The target is the DUF3291 domain-containing protein from Rhodoferax sp.

Target sequence: MPLIAVTRLRIRSPWYLPAFQWQAFRTARQARTAPGHLDMALFNDAHRAFWTCTAWTDLEAMRTYLAAEPHRSAMRKLAHWCDEASVVHWTQDSRALPTWRAAHARMQQEGRPSRVDHPSPDHVDFRIAVPRQSDRPKPGP

Starting nanobody, numbered sequentially along the chain: QVQLQESGGGLVQAGGSLRLSCAASGNIFRINGMGWYRQAPGKEREFVAAIFWNGFTPYADSVKGRFTISRDNAKNTVYLQMNSLKPEDTAVYYCASVFSNYWGQGTQVTVSS

Predicted structure:
């Protein structure tokens, strides 16, 4: 049965956004070519939070991806850049990725915090803000 | 639910220029970055360039300084300006989402010597 993994990362300051974006790019490329990869999506909400969903053939495929570079090294950097970090995964009959509201519900009910070096009050209490799409146009080059 | 359509490929002499376009339609709110990949005959698909929602633009080393990626948000279109083309740039060029698995059908670029 397909495995769905959701990660929420809130960046503690805009200063870390370029470094975070580079790591997100590298790990997205890693995931796309990883054995057992089925699907992925990223959503950036109005709280400087980034939601990632990935779908895998099984739990072993996901764990192999997490343990390989560049993702393995990125996890330590994320602890420094983020003030909120959480993860959840589950199995389901289809490879369909959840809606972002469904991802939030799963995270709130079944998720676990990941360690961060500078936790926010919401991270300490494991309160997950409801995702909200920004109304502002995305900046261009 | 997202459709990506490339255009602008063709035959060009070495040293010449081409501009590729990729128009996105459908549920475009699922796209936070667009990019270009290419595949030459007998080779693996490789990354060329990407542009993120906030304008960050990584390039492969092999195209840096020669290719420029840009975006027109009003048209949901990403462009790849390819200058100083070399025979090694001959490939099928694919538009793709960076952070999800949407791909275009590809457009052929052939650079003759």
């Amino acid at each position: 049965m397909p495995l769905i993994a959701v990660t929420r990362l809130r960046i503690r300051s805009p200063w870390y956004l370029p470094a975070f974006q580079w790591q997100a790019f590298r790990t997205a490329r890693q995931a796309r070519t990883a054995p057992g990869h089925l699907d992925m999506a990223l959503f950036n909400d109005a709280h400087r939070a980034f939601w990632t969903c990935t779908a895998w053939t099984d739990l072993e495929a996901m764990r192999t991806y997490l343990a390989a570079e560049p993702h393995r090294s990125a996890m330590r950097k994320l602890a420094h850049w983020c003030d909120e970090a959480s993860v959840v995964h589950w199995t389901q009959d289809s490879r369909a990725l959840p809606t972002w509201r469904a991802a939030h519900a799963r995270m709130q009910q079944e998720g676990r915090p990941s360690r961060v070096d500078h936790p926010s009050p919401d991270h300490v209490d494991f309160r997950i803000a409801v995702p909200r799409q920004s109304d502002r146009p995305k900046p261009g080059p | 639910q997202v459709q990506l359509q490339e255009s602008g490929g063709g035959l060009v002499q070495a040293g010449g220029s081409l501009r590729l376009s990729c128009a996105a339609s459908g549920n475009i709110f699922r796209i936070n970055g667009m990019g270009w990949y290419r595949q030459a005959p007998g080779k693996e698909r490789e990354f060329v360039a990407a542009i993120f929602w906030n304008g960050f633009t990584p390039y492969a080393d092999s195209v840096k300084g020669r290719f420029t990626i840009s975006r027109d948000n009003a048209k949901n279109t990403v462009y790849l300006q390819m200058n100083s083309l070399k025979p090694e740039d001959t490939a099928v060029y694919y538009c793709a989402s960076v952070f999800s698995n949407y791909w275009g059908q590809g457009t052929q670029v052939t650079v003759s010597s």

All structures and binding effects described here were computed, and none was tested by experiment.

## Mutant 1

Phe29Tyr changed a CDR1 residue that only grazed the target's Gln133, and Ser100Arg a CDR3 residue whose backbone hydrogen-bonded to the target's Arg32. Predicted binding was much weaker than for the parent, the starting nanobody. No reliable pose emerged, but a second arginine near the target's Arg32 may have brought crowding and charge repulsion.

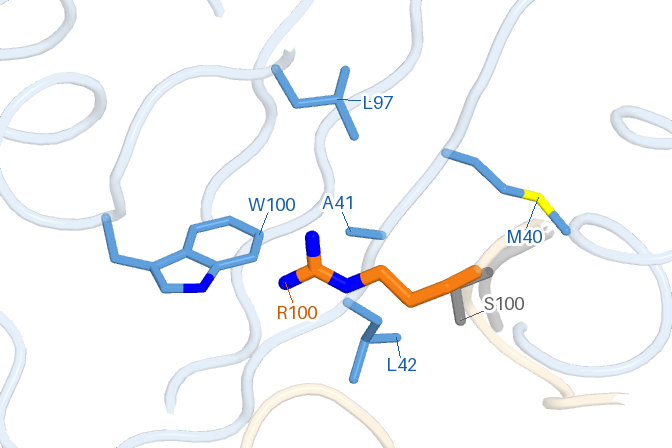
Ser100Arg is laid onto the parent's pose near target Met40, Ala41 and Leu42, with the old side chain gray, the new one orange and the target blue. Each close-up shows one of several predicted models, with close polar atoms joined by dashes; the description keeps to bonds found in a majority of the models.

## Mutant 2

Arg30Ile in CDR1 was paired with Phe99Trp in CDR3. Arg30 had brushed the target's Ala41 and Leu97, while Phe99 lay against its Ala24, Phe25, Ala28 and Leu42, making a backbone-to-backbone hydrogen bond with the last. The pair was predicted to be very harmful. The complex could not be modeled with confidence; perhaps the hydrophobic pocket between the target's helix and strand had no room for an indole.

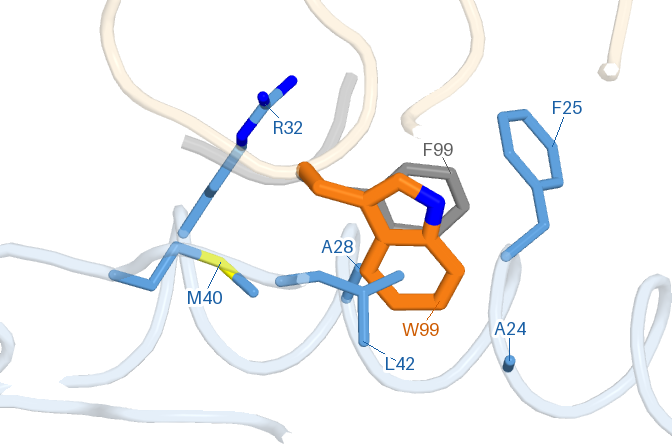
Phe99Trp is shown among target Ala24, Phe25, Ala28 and Leu42.

## Mutant 3

Asn32Lys replaced a CDR1 residue that rested on the target's Leu42 and hydrogen-bonded to both that residue's backbone and target Lys138. Phe56Tyr added a hydroxyl to a CDR2 ring lying on the target's Gln21 and Trp22. This mutant came out far behind in the prediction, with no dependable pose. The new lysine may have been repelled by the target's Lys138.

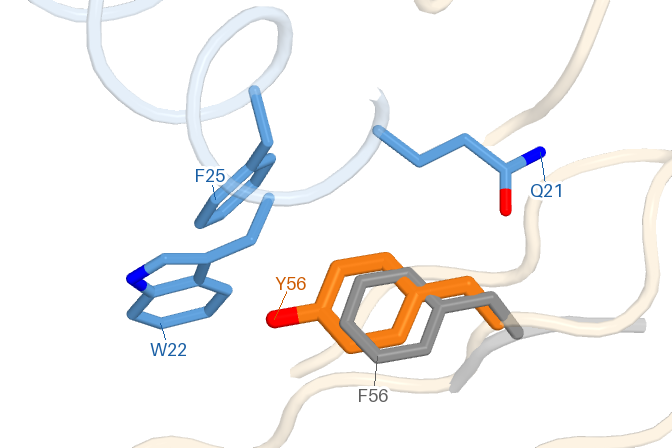
Phe56Tyr is overlaid on the parent's pose beside target Gln21, Trp22 and Phe25.

## Mutant 4

Phe56Trp enlarged the same ring. Val98Asp altered a CDR3 residue that touched the target's Phe25 with its side chain and bonded to target Arg32 through its backbone. The result was a large predicted loss, and the binder's placement was uncertain. A carboxylate is costly to bury against an aromatic ring, which could explain it, although the tryptophan may have contributed.

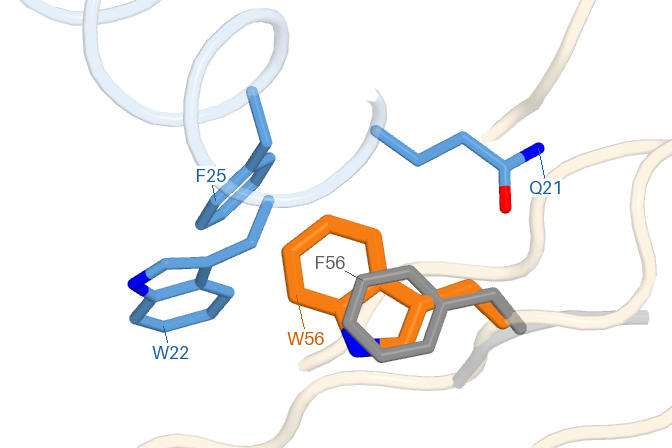
Phe56Trp is placed on the parent's pose by target Gln21, Trp22 and Phe25.

## Mutant 5

Asn32Trp exchanged the amide between the target's Leu42 and Lys138 for an indole, and Ile51Asn changed a CDR2 residue with no consistent target contact. Together they were expected to hurt badly. No convincing complex formed in the model. Tryptophan may have been too bulky, or losing Ile51, which usually faces a nanobody's core, may have unsettled CDR2.

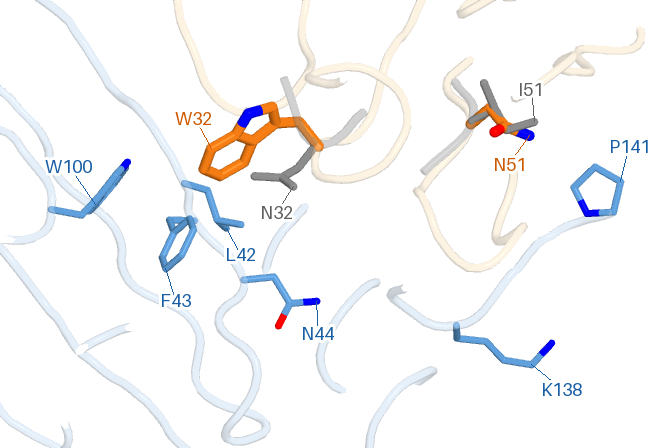
Asn32Trp and Ile51Asn are shown with target Leu42, Phe43, Asn44 and Lys138.

## Mutant 6

Pro58Trp replaced a CDR2 proline that sat against the target's Trp22 and Phe25, and Ala96Gln a CDR3 residue just within reach of target Arg32. Predicted binding was weaker.

Gln96 lay against the target's Arg32 and hydrogen-bonded to it, and the binder's Asn101 took over from its Trp103 in packing there. The binder's Trp58 kept Trp22 but lost Phe25, which the binder's Ala50 now touched, while its Phe56 traded target Trp22 for Pro18. The indole may have disturbed the fit along this helix more than the extra hydrogen bond could repay.

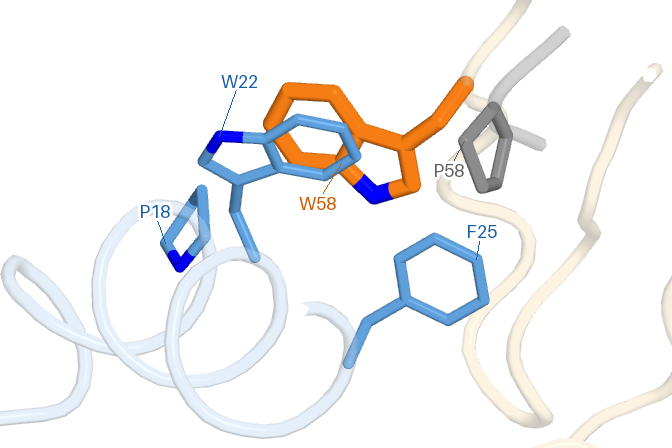
Pro58Trp is shown against target Pro18, Trp22 and Phe25.

## Mutant 7

Ile51Lys put a charge at the CDR2 position that made no regular target contact, and Asn101Phe replaced a CDR3 residue hydrogen-bonded to the target's His37. The prediction put this mutant far behind the parent and left its pose unresolved. Phenylalanine could not have supplied that side-chain bond, and an inward-facing lysine might have strained the fold.

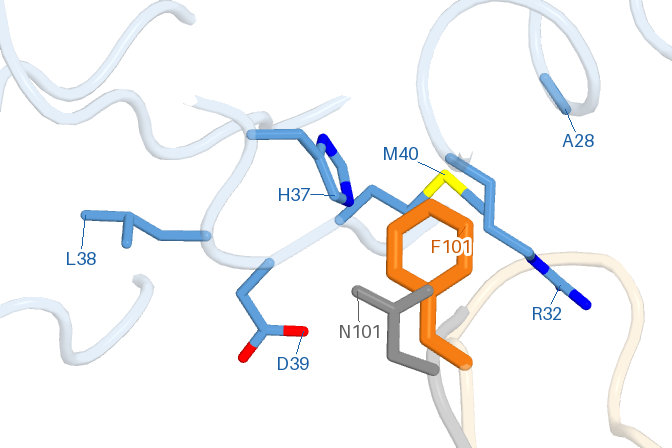
Asn101Phe is superposed on the parent's pose near target Arg32, His37 and Leu38.

## Mutant 8

Val98Thr and Phe99Ala changed adjacent CDR3 residues, both touching the target's Phe25, with Phe99 also reaching its Ala24, Ala28 and Leu42. A steep predicted loss followed, with no trustworthy pose. Alanine would have left the pocket largely empty, and threonine would have made the neighboring surface more polar.

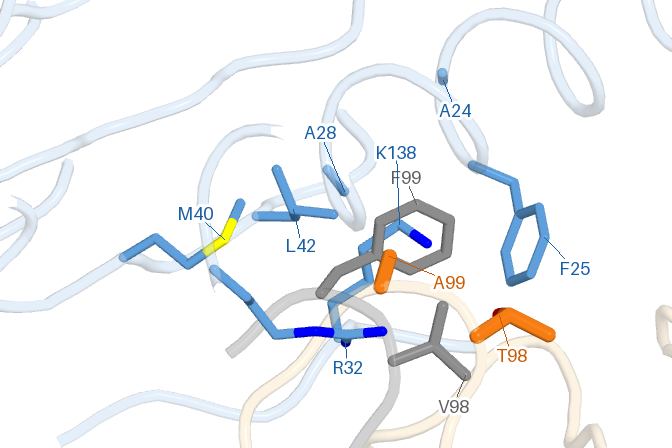
Phe99Ala and Val98Thr are shown with target Ala24, Phe25, Ala28, Arg32 and Leu42.

## Mutant 9

Arg30Tyr altered the CDR1 residue skimming the target's Ala41 and Leu97, while Phe99Ser put a small polar group in the pocket beside target Phe25 and Leu42. Predicted binding was far weaker, and no pose could be trusted. Larger and smaller replacements for Phe99 had now both fared poorly, suggesting a close fit for phenylalanine, though each came with another substitution.

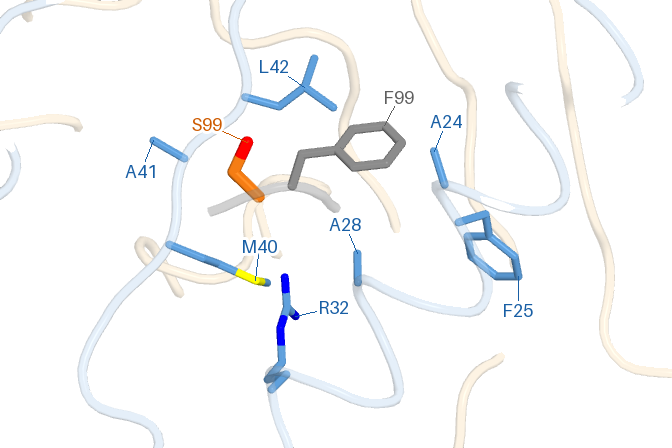
Phe99Ser is laid onto the parent's pose among target Ala24, Phe25, Ala28 and Leu42.

## Mutant 10

Trp53Leu shrank a CDR2 residue that contacted the target's Asn44, Phe50 and Pro139, and Val98Asp again placed an acid by target Phe25. The combination was expected to hurt severely. Without a credible pose, the cause was open, but Asp98 had now featured in two large predicted losses, and leucine would have covered less surface than tryptophan.

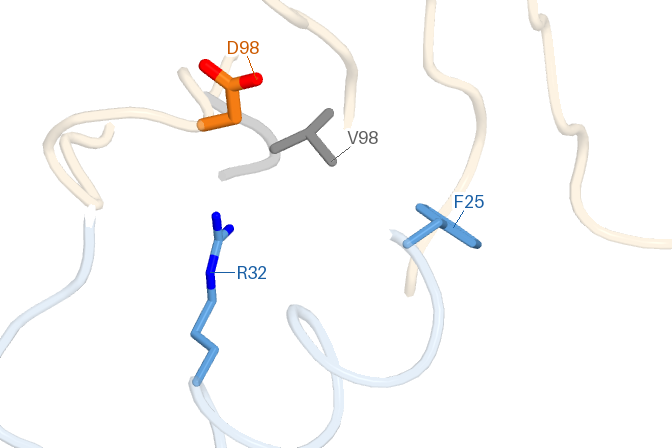
Val98Asp is set on the parent's pose next to target Phe25 and Arg32.

## Mutant 11

Phe29Glu put an acid at the CDR1 position near the target's Gln133, and Ser100Pro replaced the serine whose backbone bonded to target Arg32. This mutant fell far behind in the prediction and could not be placed reliably. Proline restricts the backbone and may have bent CDR3 away from its bonding geometry.

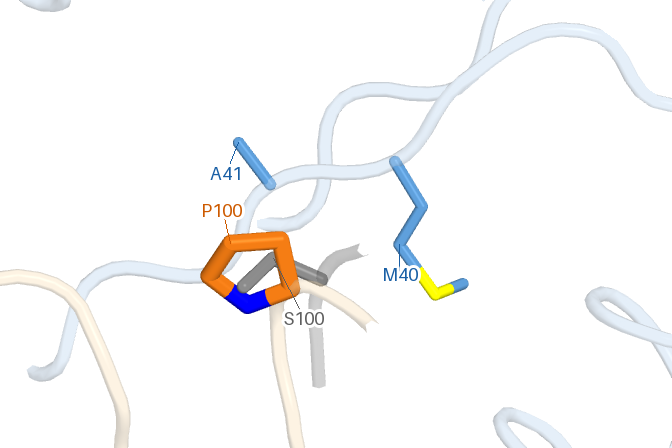
Ser100Pro is shown near target Met40 and Ala41.

## Mutant 12

Ile31Leu and Asn32Leu changed neighbors in CDR1. Ile31 had no lasting target contact, whereas Asn32 made its hydrogen bonds to the target's Leu42 backbone and Lys138. Predicted binding was stronger, and this mutant became the parent.

Leu31 also stayed clear of the target. Leu32 gave up both bonds but lay along the target's strand at Leu42, Phe43 and Asn44, and the binder's Phe29 gained contact with target Arg136. A medium-sized hydrophobic side chain probably suited that strand better than asparagine, lysine or tryptophan, although Leu31 may have helped shape the loop.

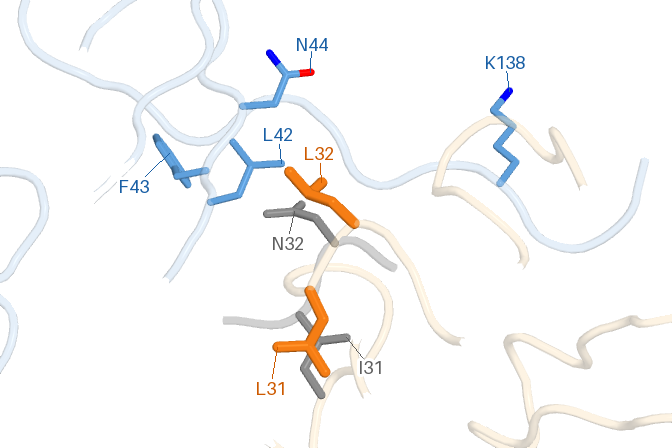
Asn32Leu and Ile31Leu are shown beside target Leu42, Phe43, Asn44 and Lys138.

## Mutant 13

Trp53Leu and Val98Thr were combined on the new parent. There Trp53 only lightly touched the target's Leu17, Gln21, Asn44 and Phe50, while Val98 still met target Phe25 and Arg32. The pair was predicted to be very harmful, leaving no well-defined pose. Threonine nearly matches valine in shape, so its polarity may have mattered, but the loss of the indole could also have been responsible.

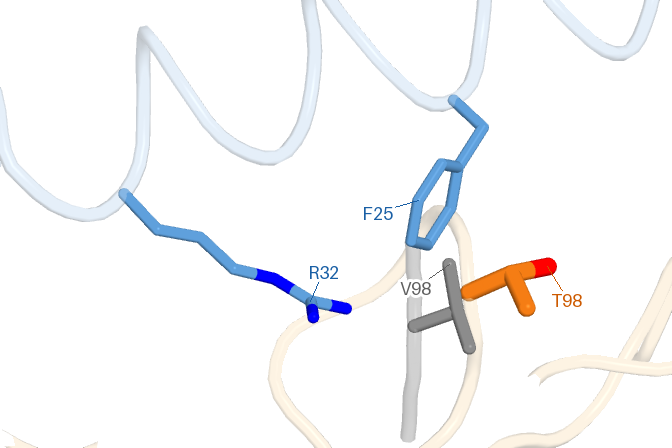
Val98Thr is shown with target Phe25 and Arg32.

## Mutant 14

Phe29Lys replaced the ring now resting on the target's Arg136, and Ser97Lys a CDR3 residue whose backbone bonded to target Arg32. The predicted loss was large, and the model settled on no reliable arrangement. Each lysine would have stood near a target arginine, making repulsion a plausible cause.

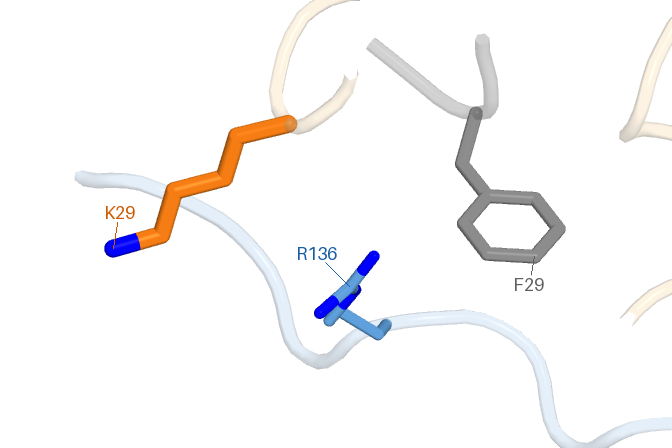
Phe29Lys is overlaid on the parent's pose beside target Arg136.

## Mutant 15

Phe29Tyr added a hydroxyl to the ring on the target's Arg136, and Pro58Ile replaced a proline that, in this parent, packed only against target Trp22. The mutant came out ahead in the prediction, and both substitutions were carried forward.

Tyr29 made no persistent target contact. Ile58 reached both Trp22 and Phe25 on the target, and the binder's Phe56 regained target Gln21. Isoleucine seemed to span the two rings as tryptophan had not, though its effect was not isolated. Tyrosine's acceptability here also cast suspicion on Ser100Arg in the first mutant.

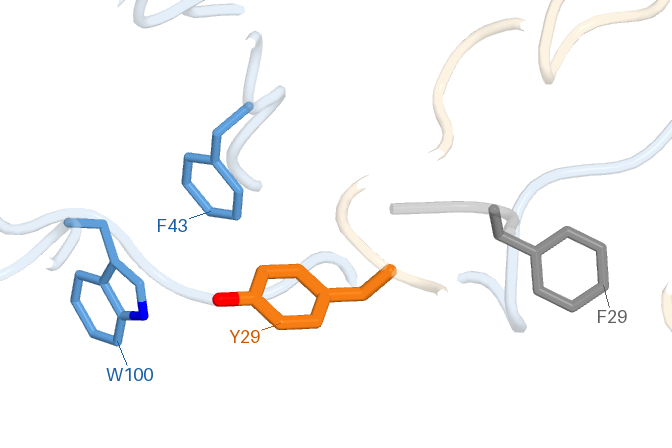
Phe29Tyr is shown near target Phe43 and Trp100, with the earlier binder laid onto the mutant's pose.

## Mutant 16

Phe52Trp enlarged a CDR2 ring lying on the target's Gln21 and Phe25, and Asn54Val replaced a nearby residue hydrogen-bonded to that same glutamine. Predicted binding was much weaker.

Trp52 kept the target's Gln21 but lost Phe25, and Val54 merely brushed Gln21. The binder's Trp53 picked up target Arg136, which apparently did not compensate for losing both an aromatic contact and a hydrogen bond on the helix.

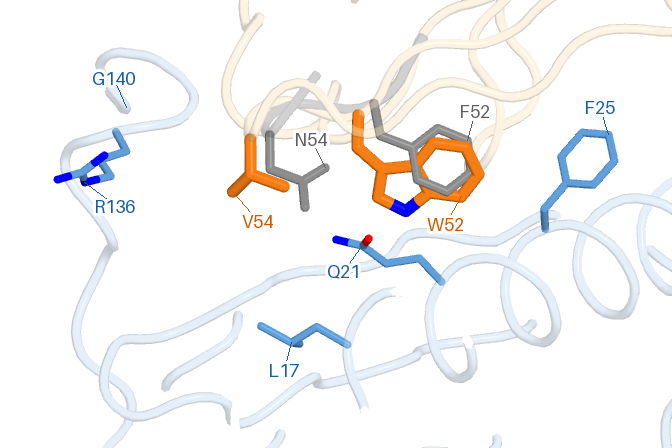
Phe52Trp and Asn54Val are shown with target Leu17, Gln21 and Phe25.

## Mutant 17

Gly55Gln added a side chain where CDR2 grazed the target's Gly140, and Phe56Tyr modified the ring on target Gln21. The pair was predicted to be harmless but no improvement, so the parent was kept.

The pose shifted, with Gln55 making no stable contact and Tyr56 touching the target's Pro18 as well as Gln21. This edge seemed to accommodate a hydroxyl, which pointed toward Asn32Lys as the trouble in the third mutant.

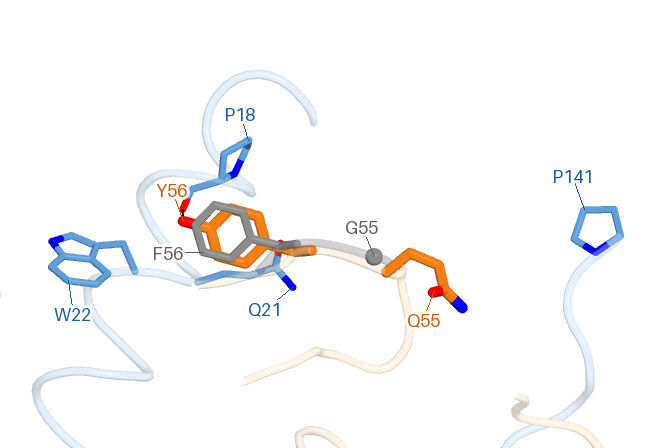
Phe56Tyr and Gly55Gln are shown near target Pro18, Gln21, Trp22 and Pro141.

## Mutant 18

Phe56His put a smaller, more polar ring against the target's Gln21, and Ser97Glu added an acid where the binder's backbone bonded to target Arg32. The outcome was a predicted loss.

His56 scarcely reached Gln21. Glu97 kept the backbone bond but formed no salt bridge, and the binder's Asn101 lost a hydrogen bond it had made to Arg32 in the parent. Reduced packing and disturbed bonding around the arginine may both have contributed.

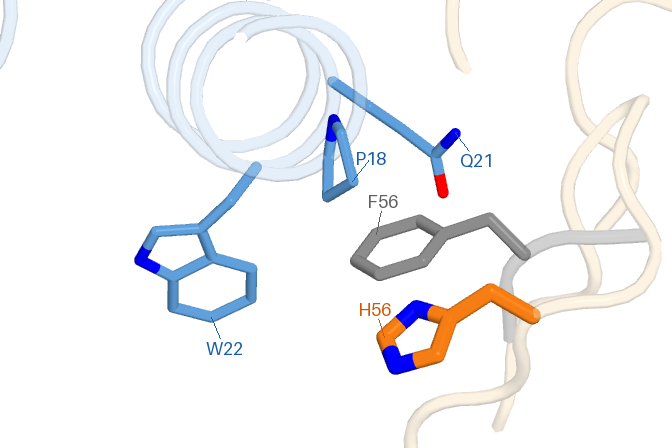
Phe56His is shown beside target Pro18, Gln21 and Trp22.

## What the target wants from a binder

The best design was mutant 15, carrying Phe29Tyr, Ile31Leu, Asn32Leu and Pro58Ile. Its predicted binding was much stronger than the starting nanobody's, with moderate confidence in the modeled interface.

Final sequence: QVQLQESGGGLVQAGGSLRLSCAASGNIYRLLGMGWYRQAPGKEREFVAAIFWNGFTIYADSVKGRFTISRDNAKNTVYLQMNSLKPEDTAVYYCASVFSNYWGQGTQVTVSS

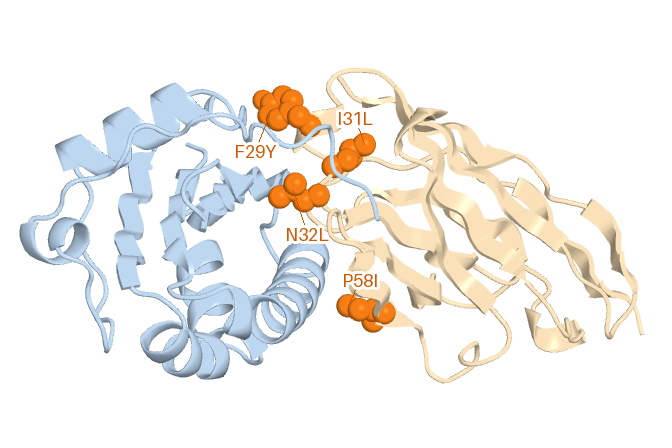
The final complex shows the target in pale blue, the binder in pale orange and the substituted side chains as orange spheres.

The predictions favored hydrophobic side chains of well-matched size around the target's Phe25, which was contacted by the binder's Phe47, Phe52, Ile58, Val98 and Phe99. They favored phenylalanine at binder position 99, between the target's helix and Leu42, and medium aliphatic residues at 32, along the strand, and at 58, beside target Trp22. Around the target's Gln21, the preferred binder residues were Phe52, Trp53, a hydrogen-bonding Asn54, and phenylalanine or tyrosine at 56.

The target's Arg32 was the polar anchor. It hydrogen-bonded to the binder's backbone at 97, 98 and 100 and to its Tyr37 and Asn101, with the binder's Trp103 alongside. The models favored keeping small serines at 97 and 100, and asparagine at 101, which also reached target His37.

Since every substitution came paired with another, the warnings are inferences. The predictions argued against positive charges near the target's Arg32, Arg136 and Lys138, against tryptophan at binder positions 32, 52, 58 and 99, and against polar replacements for the binder's Ile51, Val98 or Phe99.